Target: cysteine-rich DPF motif domain-containing protein 1-like isoform X1 from Limulus polyphemus, possibly a single domain of it.

Target sequence: MEQATGDENNDENCCRKFTCYMCGMTETFHYFGKRPPFLKSILFLEDVYLAKDPFSPAGEGIFLLLGGHCSLCKNIVCQAEECSIYFSKRFCLSCAKDNSLQFPPELRKAIKMSST

Starting antibody Fv, numbered sequentially along each chain: VH: DVQLQESGPSLVKPSQTLSLTCSVTGDSITSSSWSWIRKFPGNRLEYMGYVYNEEDMGYNPSLKSRISITRDTSKNQYYLDLNSVTTEDTATYYCANQDLDYWGQGTLVTVSA VL: DIVLTQSPATLSVTPGNSVSLSCRASQSVSNGLHWYQQKSHESPRLLIKFRAFLMSGIPSRFSGSGSGTDFTLSINSVETEDFGMYFCQQDSQLPFTFGGGTKLEIK

Predicted structure:
């Protein structure tokens, strides 16, 4: 009997749906946490949701960052510019707009322009 | 609302292992990472480390040879084990969530012969 | 490790006056600097996230400012309930670190 590696653990750890609070985008995530075992050189400063790139070569998997939790309201948000902004940590665009003066001027433009 | 509560012995002898439990209510322990912090006499705070699961944890380098942080999802608890303690490990120990905005009440652990 | 140096170690103030508490980082922490209050026999209470984001339920007399390596917590018109310890904390780099604290006491 041979135990499945990585994939079985990824399924247990991340075989649930990721749904962005801001836009409703729904995807299957394969990993949640800071220290993915398949990316040994990376340690995230906050928990992230990762998904396998469906077009990556087998055994060489490229993972895509889906998003994370807003650092202020804790809602799950995707990394799309209209949904969240990253400034050392992830902030949903709603919280970013409510606190825009706390961000550098360059980011304030992005926060304001993402309203459509 | 998330609530955290530390439990464990208040007195540990030198060279033994300090073992503490954090009970989490109001949220599933699998929804985020969880931390241990300690406060020494003299008001110095030290971040000890975090756990998410058996392959995702991180420890303060000053403690990495002595510390283990683990969890039990069926009990919704996570644990601190600190090996080979000395009197310098006397402190109030806190559990806290990932963002350090929810803290337990803290538990004083004294290391004394 | 990023060292956070808080000054002064003790600050004596008459209620009604305003104060500023300093936190200096040994290297840039960007916006990853947070402020906590801790009173005797209590757990730390988060006052300000990300150098300047005031937490819900914290009085508006508290404010934060600064960037990079130099940060300030300001208390406008100190009240008797404000006395206690204040800590800064960084989460820009692991391990997370805390400042040595400033004791705010009645003059």
């Amino acid at each position: 009997m041979e135990q499945a590696t990585g994939d079985e653990n990824n399924d247990e750890n991340c075989c649930r749906k990721f749904t962005c609070y801001m836009c409703g985008m729904t995807e299957t995530f394969h990993y949640f946490g800071k220290r993915p075992p398949f990316l040994k050189s990376i340690l995230f400063l906050e928990d992230v949701y990762l998904a396998k790139d469906p077009f990556s070569p087998a055994g060489e998997g490229i993972f895509l960052l889906l998003g994370g939790h807003c650092s202020l309201c804790k809602n799950i948000v995707c990394q799309a510019e209209e949904c969240s902004i990253y400034f050392s940590k992830r902030f949903c665009l709603s919280c970013a707009k409510d606190n825009s003066l706390q961000f550098p001027p360059e980011l304030r433009k992005a926060i304001k322009m993402s309203s459509t | 609302d998330v609530q955290l509560q530390e439990s464990g012995p208040s007195l540990v002898k030198p060279s033994q292992t300090l073992s503490l439990t954090c009970s989490v209510t109001g949220d599933s322990i699998t929804s985020s990472s969880w931390s241990w912090i300690r406060k020494f006499p003299g008001n110095r705070l030290e971040y000890m480390g975090y756990v998410y699961n058996e392959e995702d944890m991180g420890y303060n380098p000053s403690l990495k040879s002595r510390i283990s942080i683990t969890r039990d999802t069926s009990k919704n608890q996570y644990y601190l084990d600190l090996n080979s303690v000395t009197t310098e490990d006397t402190a109030t120990y806190y559990c806290a969530n990932q963002d350090l905005d929810y803290w337990g009440q803290g538990t004083l652990v004294t290391v004394s012969a | 490790d990023i060292v956070l140096t808080q000054s002064p170690a003790t600050l004596s103030v008459t209620p009604g006056n305003s104060v500023s508490l300093s936190c200096r980082a040994s290297q840039s922490v960007s916006n990853g600097l947070h402020w906590y209050q801790q009173k005797s026999h209590e757990s730390p209470r988060l006052l300000i996230k990300f150098r300047a984001f005031l937490m819900s339920g914290i009085p508006s007399r508290f404010s934060g400012s600064g960037s990079g390596t130099d940060f300030t917590l300001s208390i406008n018109s100190v009240e008797t309930e404000d006395f206690g310890m204040y800590f800064c904390q960084q989460d820009s780099q692991l391990p997370f670190t805390f400042g040595g604290g400033t004791k705010l006491e009645i003059k």

All structures and effects on binding described here were computed, and none was measured at the bench.

## Trial 1: VH Y50F and VL S92L

On our reading, VH Y50F with VL S92L made little difference to predicted binding. VH Y50, in CDR-H2, had packed against target K34, and phenylalanine kept that contact while also reaching target L43. In CDR-L3, VL S92 had only grazed target L45, and leucine remained peripheral, brushing target L45 and S88. Neither substitution was carried forward, and the starting Fv remained the working design.

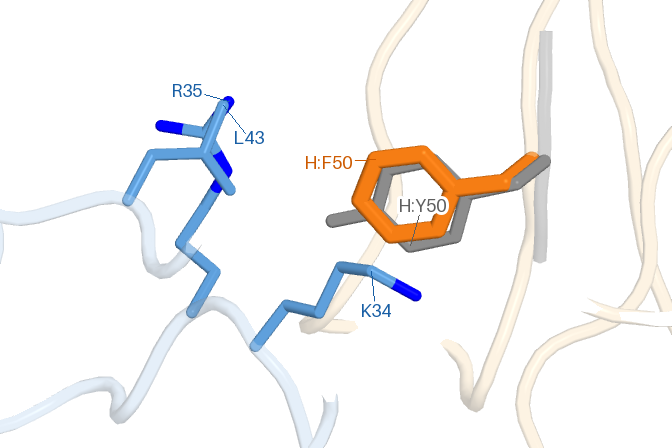
VH Y50F beside target K34, R35 and L43, with the old side chain in gray, the new one in orange and target residues in blue. Each close-up shows one of several predicted models, with close polar atoms joined by dashes; only those that persist from model to model count as bonds in the text.

## Trial 2: VH Y50F

VH Y50F alone was flagged as probably neutral for predicted affinity. The ring again lay against target K34 and L43. Elsewhere, VH Y52 gained packing on target G33, and VH Q98 met target E46 and hydrogen-bonded to the backbone of target D47, while VL S30 lost its hydrogen bond to target S88. The tyrosine hydroxyl appeared dispensable, but removing it brought no advantage, and the working design was unchanged.

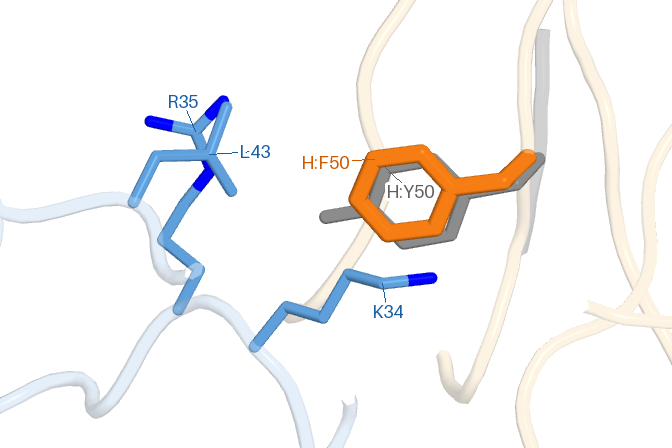
VH Y50F with target K34, R35 and L43.

## Trial 3: VH E55S

VH E55S was predicted to leave binding to the target much as it was. This CDR-H2 glutamate had made only glancing contact with target R35 and P37, and serine just brushed R35. Although near an arginine, the carboxylate had formed no salt bridge, which may explain why its charge was expendable. The substitution was not kept.

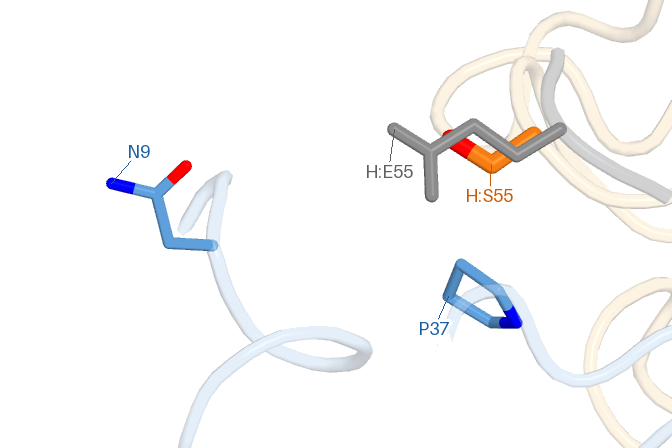
VH E55S with target N9 and P37.

## Trial 4: VL F53Y

We read VL F53Y as having little effect on modelled binding. In CDR-L2, VL F53 had rested on a partly hydrophobic target patch formed by L72, F91, N99, Q102 and F103. Tyrosine retained L72, N99 and Q102 and hydrogen-bonded to Q102 through its own backbone, but no longer packed on the target phenylalanines. The polar gain may have offset the lost aromatic packing. The working design kept phenylalanine.

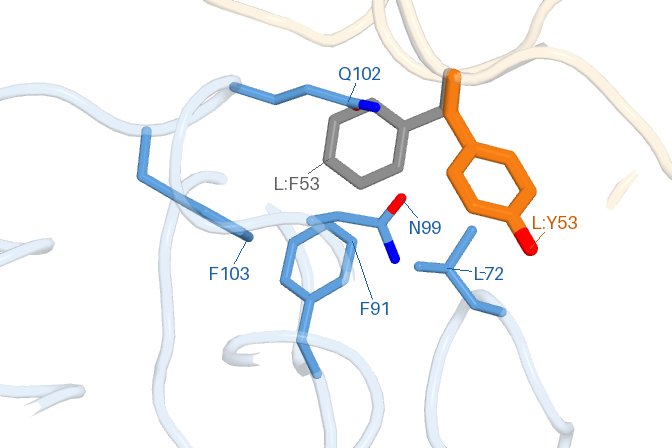
VL F53Y with target L72, F91, N99, Q102 and F103.

## Trial 5: VH S31W and VH D56F

VH S31W with VH D56F was flagged for a possible loss of affinity in the prediction, and no reliable pose emerged. VH S31, in CDR-H1, had lain at the edge of target F32 and H69. VH D56, in CDR-H2, had packed along target G33, K34 and R35, hydrogen-bonding to target Y31 and to the backbone of K34 and R35. A phenyl ring cannot replace those bonds, making D56F a plausible cause, although the bulky tryptophan could also have contributed. Both were discarded.

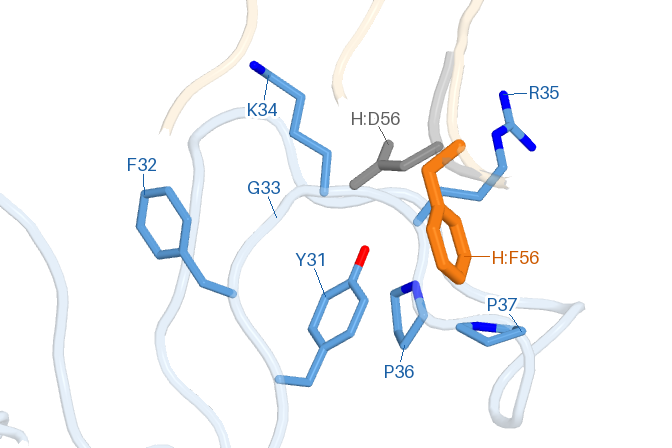
VH D56F with target Y31 through P37, the variant laid onto the earlier design's pose.

## Trial 6: VL S30N

VL S30N left computed binding essentially unchanged. The CDR-L1 serine had hydrogen-bonded to target S88, whereas the longer asparagine only skimmed that residue. The same bond had disappeared without a net penalty in trial 2, suggesting that it contributed little. Serine stayed in the working design.

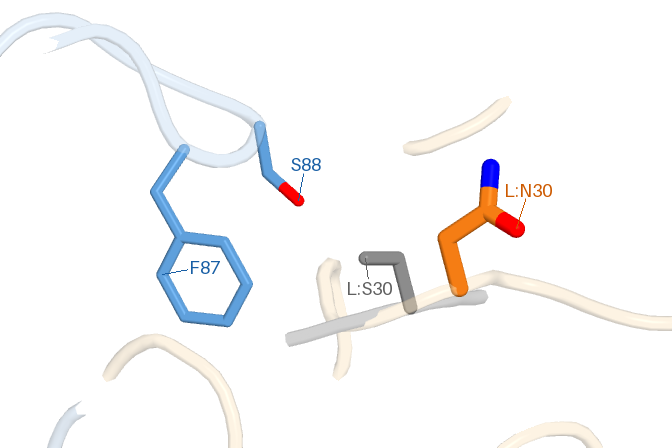
VL S30N with target F87 and S88.

## Trial 7: VH Y50N

By our assessment, VH Y50N was a loss for predicted binding. The variant could not be placed on the target with confidence. Tyrosine had packed against target K34, and phenylalanine had served about equally well, so the ring seemed to matter more than the hydroxyl. A small polar amide probably could not cover the lysine's aliphatic stem or support the surrounding binder residues in the same way. The substitution was rejected.

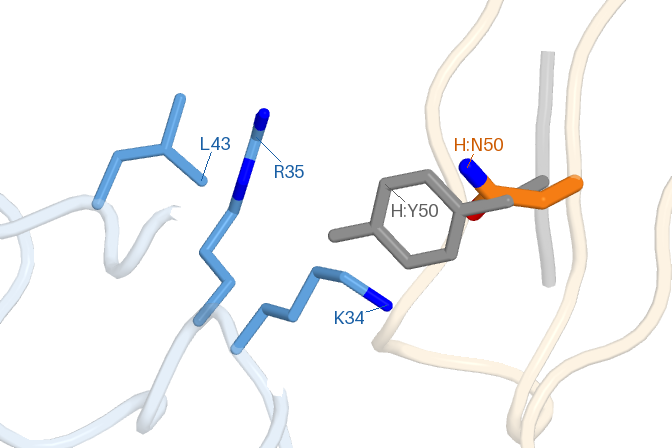
VH Y50N with target K34, R35 and L43.

## Trial 8: VL R51S

VL R51S was marked as unlikely to alter predicted affinity. The CDR-L2 arginine had hydrogen-bonded to the backbone of target Q102, and the much shorter serine made no consistent contact. A bond made by a long, flexible side chain may yield little once the cost of ordering and desolvating it is paid. The working design retained arginine.

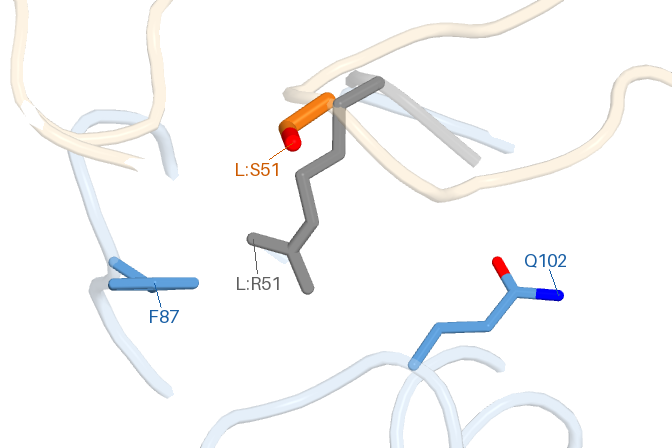
VL R51S with target F87 and Q102.

## Trial 9: VL F50M

VL F50M was predicted to strengthen binding to the target. In CDR-L2, phenylalanine had packed on target S71, L72, K89 and F91. Methionine kept K89 and F91 but exchanged the others for target F87 and S88. Its flexible, nonpolar chain may have fitted this loop surface better than a rigid ring.

Elsewhere, VH Q98 gained packing on target E46 and D47 and a hydrogen bond to the D47 backbone, while VL S30 lost its bond to target S88 and VL N31 its bond to the backbone of target F87. Similar VH Q98 contacts had brought no net gain in trial 2, which pointed toward the methionine's own fit. VL F50M entered the working design.

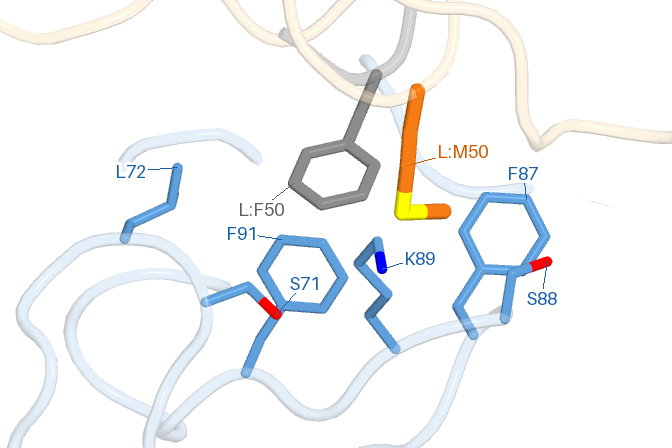
VL F50M with target S71, L72, F87, S88, K89 and F91.

## Trial 10: VH Y50I, VH Y52R and VL N31G

We took VH Y50I, VH Y52R and VL N31G together to be a large loss for modelled binding, with no dependable pose. The CDR-H2 tyrosines had packed on target K34 and F32, respectively, and VL N31 had packed on target F87 and hydrogen-bonded to target S88. Isoleucine removed the ring implicated in trial 7, arginine put positive charge near a basic target loop, and glycine deleted a contacting side chain. Their effects could not be separated, and none was retained.

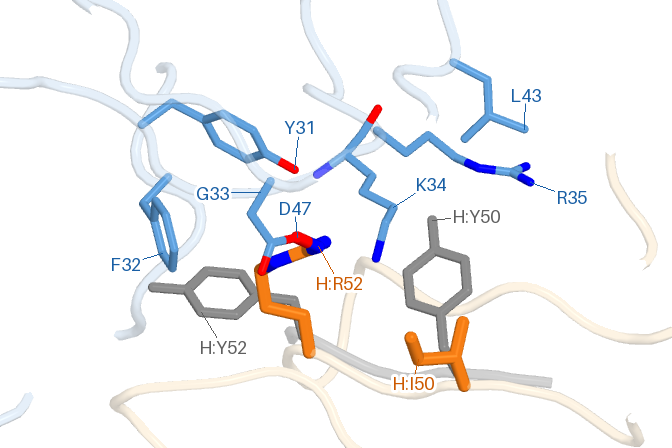
VH Y52R and VH Y50I with target Y31 through R35, L43 and D47.

## Trial 11: VH Q98S

VH Q98S was flagged as a possible gain in computed affinity. In the working design, this CDR-H3 glutamine had packed on target E46 and D47 and hydrogen-bonded to the D47 backbone. Serine gave these up and hydrogen-bonded to target K34. A short hydroxyl side chain may have met the lysine with less crowding, although glutamine had also bonded to K34 in the starting Fv, so the contacts did not fully explain the gain. The substitution was carried forward.

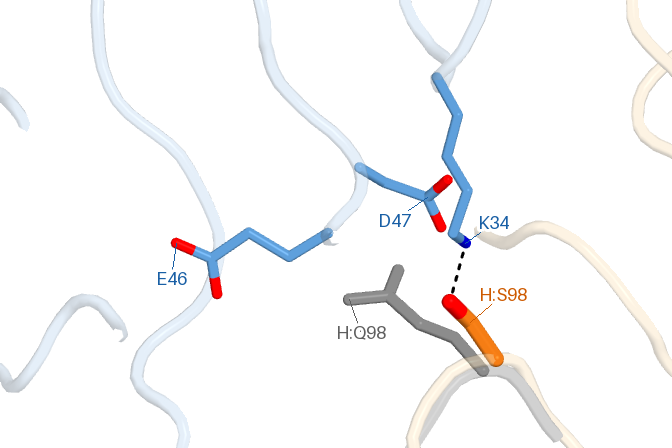
VH Q98S with target K34, E46 and D47.

## Trial 12: VH Y52T and VH Y102R

VH Y52T with VH Y102R strengthened binding in the model. VH Y52 had by then been hydrogen-bonding to target R16 as well as packing on target F32, and the smaller threonine lay against target G33 and K34 instead. In CDR-H3, VH Y102 had grazed target K74, and arginine made no persistent contact.

Nearby, VH N53 gained packing on target F32, and VH E54 formed a salt bridge with target R16 and packed on target Y31. VH D56 stopped packing on target K34, and the VH M57 backbone lost its hydrogen bond to target R35. Removing the ring may have let CDR-H2 settle differently, but neither substitution was tested alone. Both joined the working design.

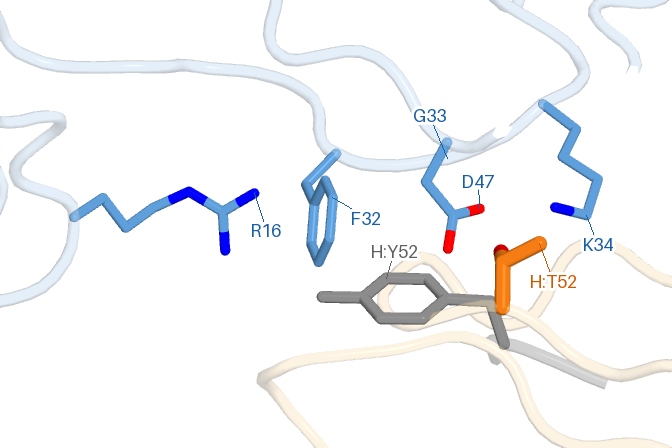
VH Y52T with target R16, F32, G33, K34 and D47.

## Trial 13: VH E54R and VL D91L

In our view, VH E54R with VL D91L was a major loss for predicted binding, and the pose became uncertain. VH E54 had paired with target R16, packed on target Y31 and F32, and hydrogen-bonded to the F32 backbone. VL D91, in CDR-L3, had formed a salt bridge with target K89. Arginine would have faced a like charge, and leucine would have left the lysine without its partner. Either could have been responsible, and both were dropped.

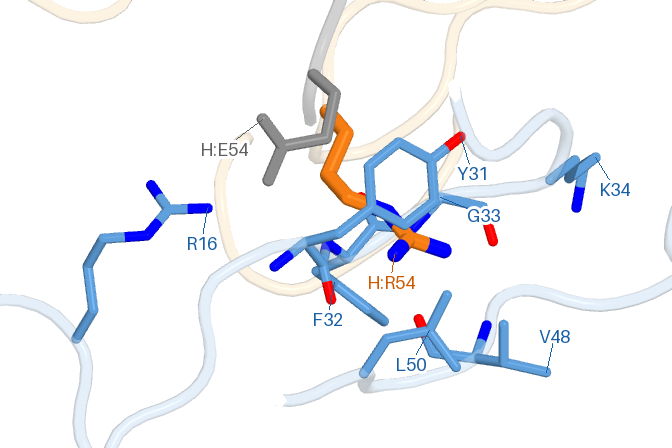
VH E54R with target R16, Y31 through K34, V48 and L50, the variant laid onto the earlier design's pose.

## Trial 14: VH S31T, VH S33A and VH S98R

The combination of VH S31T, VH S33A and VH S98R was flagged for a large drop in predicted affinity and gave no trustworthy complex. VH S31 had bonded to target H69 through its backbone, which threonine could in principle still do. VH S33 had bonded to target D47 through both backbone and hydroxyl, and alanine lacks the hydroxyl. VH S98 had bonded to target K34, beside which a long, cationic arginine would probably fit poorly. No single cause was isolated, and the working design stood.

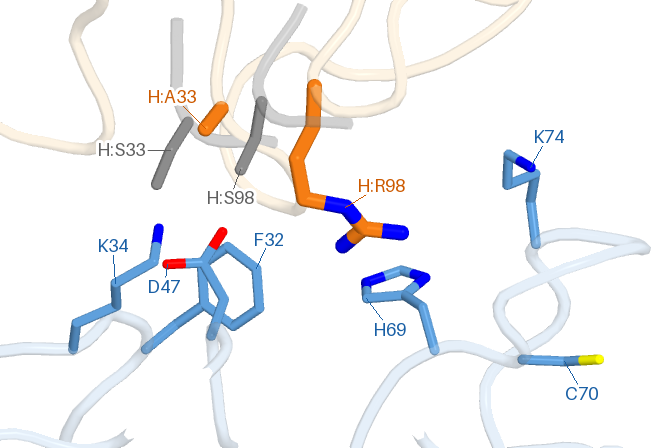
VH S98R and VH S33A with target F32, K34, D47, H69, C70 and K74.

## Trial 15: VH D101W and VL L94W

VH D101W with VL L94W was predicted to weaken binding sharply, leaving the binding mode unresolved. VH D101, in CDR-H3, had formed a salt bridge with target K74, and VL L94, in CDR-L3, had packed on target L43. The first tryptophan removed a complementary charge, while the second may have been too large for a site that suited leucine. The loss could not be assigned to either alone, and neither was kept.

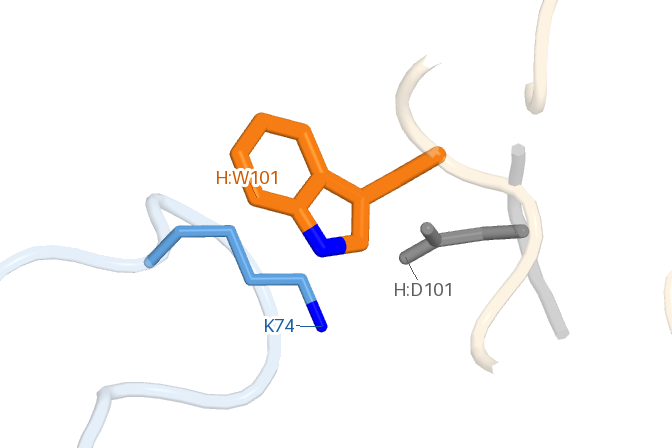
VH D101W with target K74.

## Trial 16: VH E54P, VH G58D and VL G32L

We read VH E54P, VH G58D and VL G32L together as a gain for predicted binding. Neither glycine had made a stable contact. VH D58, in CDR-H2, now formed a salt bridge with target R35, and VL L32, in CDR-L1, packed on target L45, S88 and K89. VH P54 had no lasting contact, surrendering the glutamate's interactions with target R16, Y31 and F32. VH T52 shifted from target K34 onto F32, while VH Y50 and VH N53 lost their packing on target K34 and F32, respectively.

The added charge pair and nonpolar packing plausibly outweighed these losses, though individual contributions were unknown. The salt bridge to target R16 was evidently dispensable here, so its loss alone seemed an unlikely explanation for trial 13. All three substitutions passed into the working design.

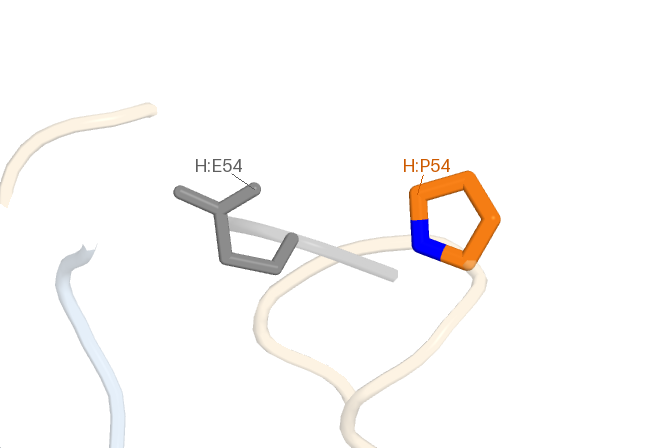
VH E54P, with the old binder laid onto the new pose and no target residue close enough to be drawn.

## Trial 17: VH D56W, VH D99S and VH D101S

VH D56W, VH D99S and VH D101S were jointly flagged for a severe loss of modelled affinity, and no convincing pose was found. VH D56 had still been hydrogen-bonding to target Y31 and the backbone of target K34 and R35, while VH D99 and D101 had formed salt bridges with target K74. Neither tryptophan nor serine could reproduce these carboxylate interactions. The result echoed trials 5 and 15 without isolating any one aspartate, and the substitutions were discarded.

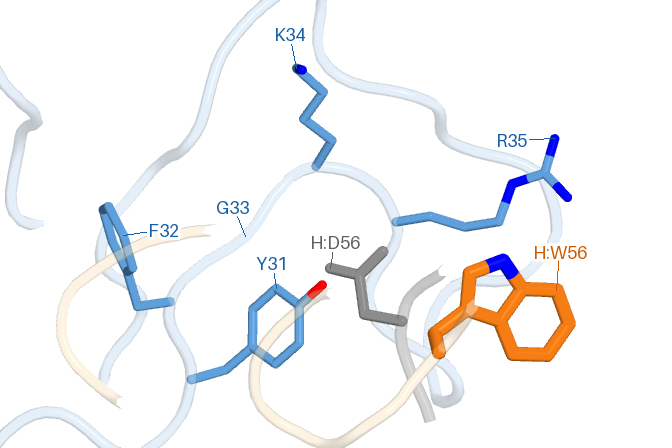
VH D56W with target Y31, F32, G33, K34 and R35.

## Final design and target preferences

The best design overall was that of trial 16, which carried VH Y52T, E54P, G58D, Q98S and Y102R with VL G32L and F50M. It was predicted to bind far better than the starting Fv, through a confidently modelled interface.

Final sequence: VH: DVQLQESGPSLVKPSQTLSLTCSVTGDSITSSSWSWIRKFPGNRLEYMGYVTNPEDMDYNPSLKSRISITRDTSKNQYYLDLNSVTTEDTATYYCANSDLDRWGQGTLVTVSA VL: DIVLTQSPATLSVTPGNSVSLSCRASQSVSNLLHWYQQKSHESPRLLIKMRAFLMSGIPSRFSGSGSGTDFTLSINSVETEDFGMYFCQQDSQLPFTFGGGTKLEIK

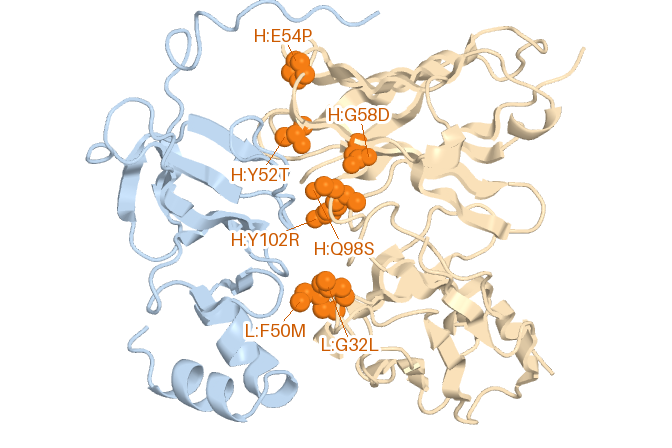
The whole final complex, with the target in pale blue, the binder in pale orange and side chains that differ from the start as orange spheres.

The predictions favored acidic side chains facing the target's basic residues: VH D56 along the backbone of target K34 and R35, VH D58 at target R35, VH D99 and D101 at target K74, and VL D91 at target K89. Small polar residues suited VH 33, bonded to target D47, and VL 31, bonded to target S88. Support for these positions came from contacts and combined substitutions. Serine at VH 98 was favored over glutamine on its own, although its bond to target K34 did not persist in the final model.

Nonpolar packing supplied much of the rest. The models favored methionine at VL 50 against target K89 and F91, and an aromatic ring at VL 53 on the patch around target L72 and Q102. They accommodated leucine at VL 32 and VL 94, against target L45 and L43, and a compact threonine at VH 52 against target F32. An aromatic residue at VH 50 was preferred to asparagine, though it too had lost direct contact by the end.

The predictions disfavored combinations that replaced the aspartates with bulky or uncharged residues, or that placed arginine near target R16 and K34. The substitutions tried at VH 55, VL 30, VL 51 and VL 92 made little predicted difference.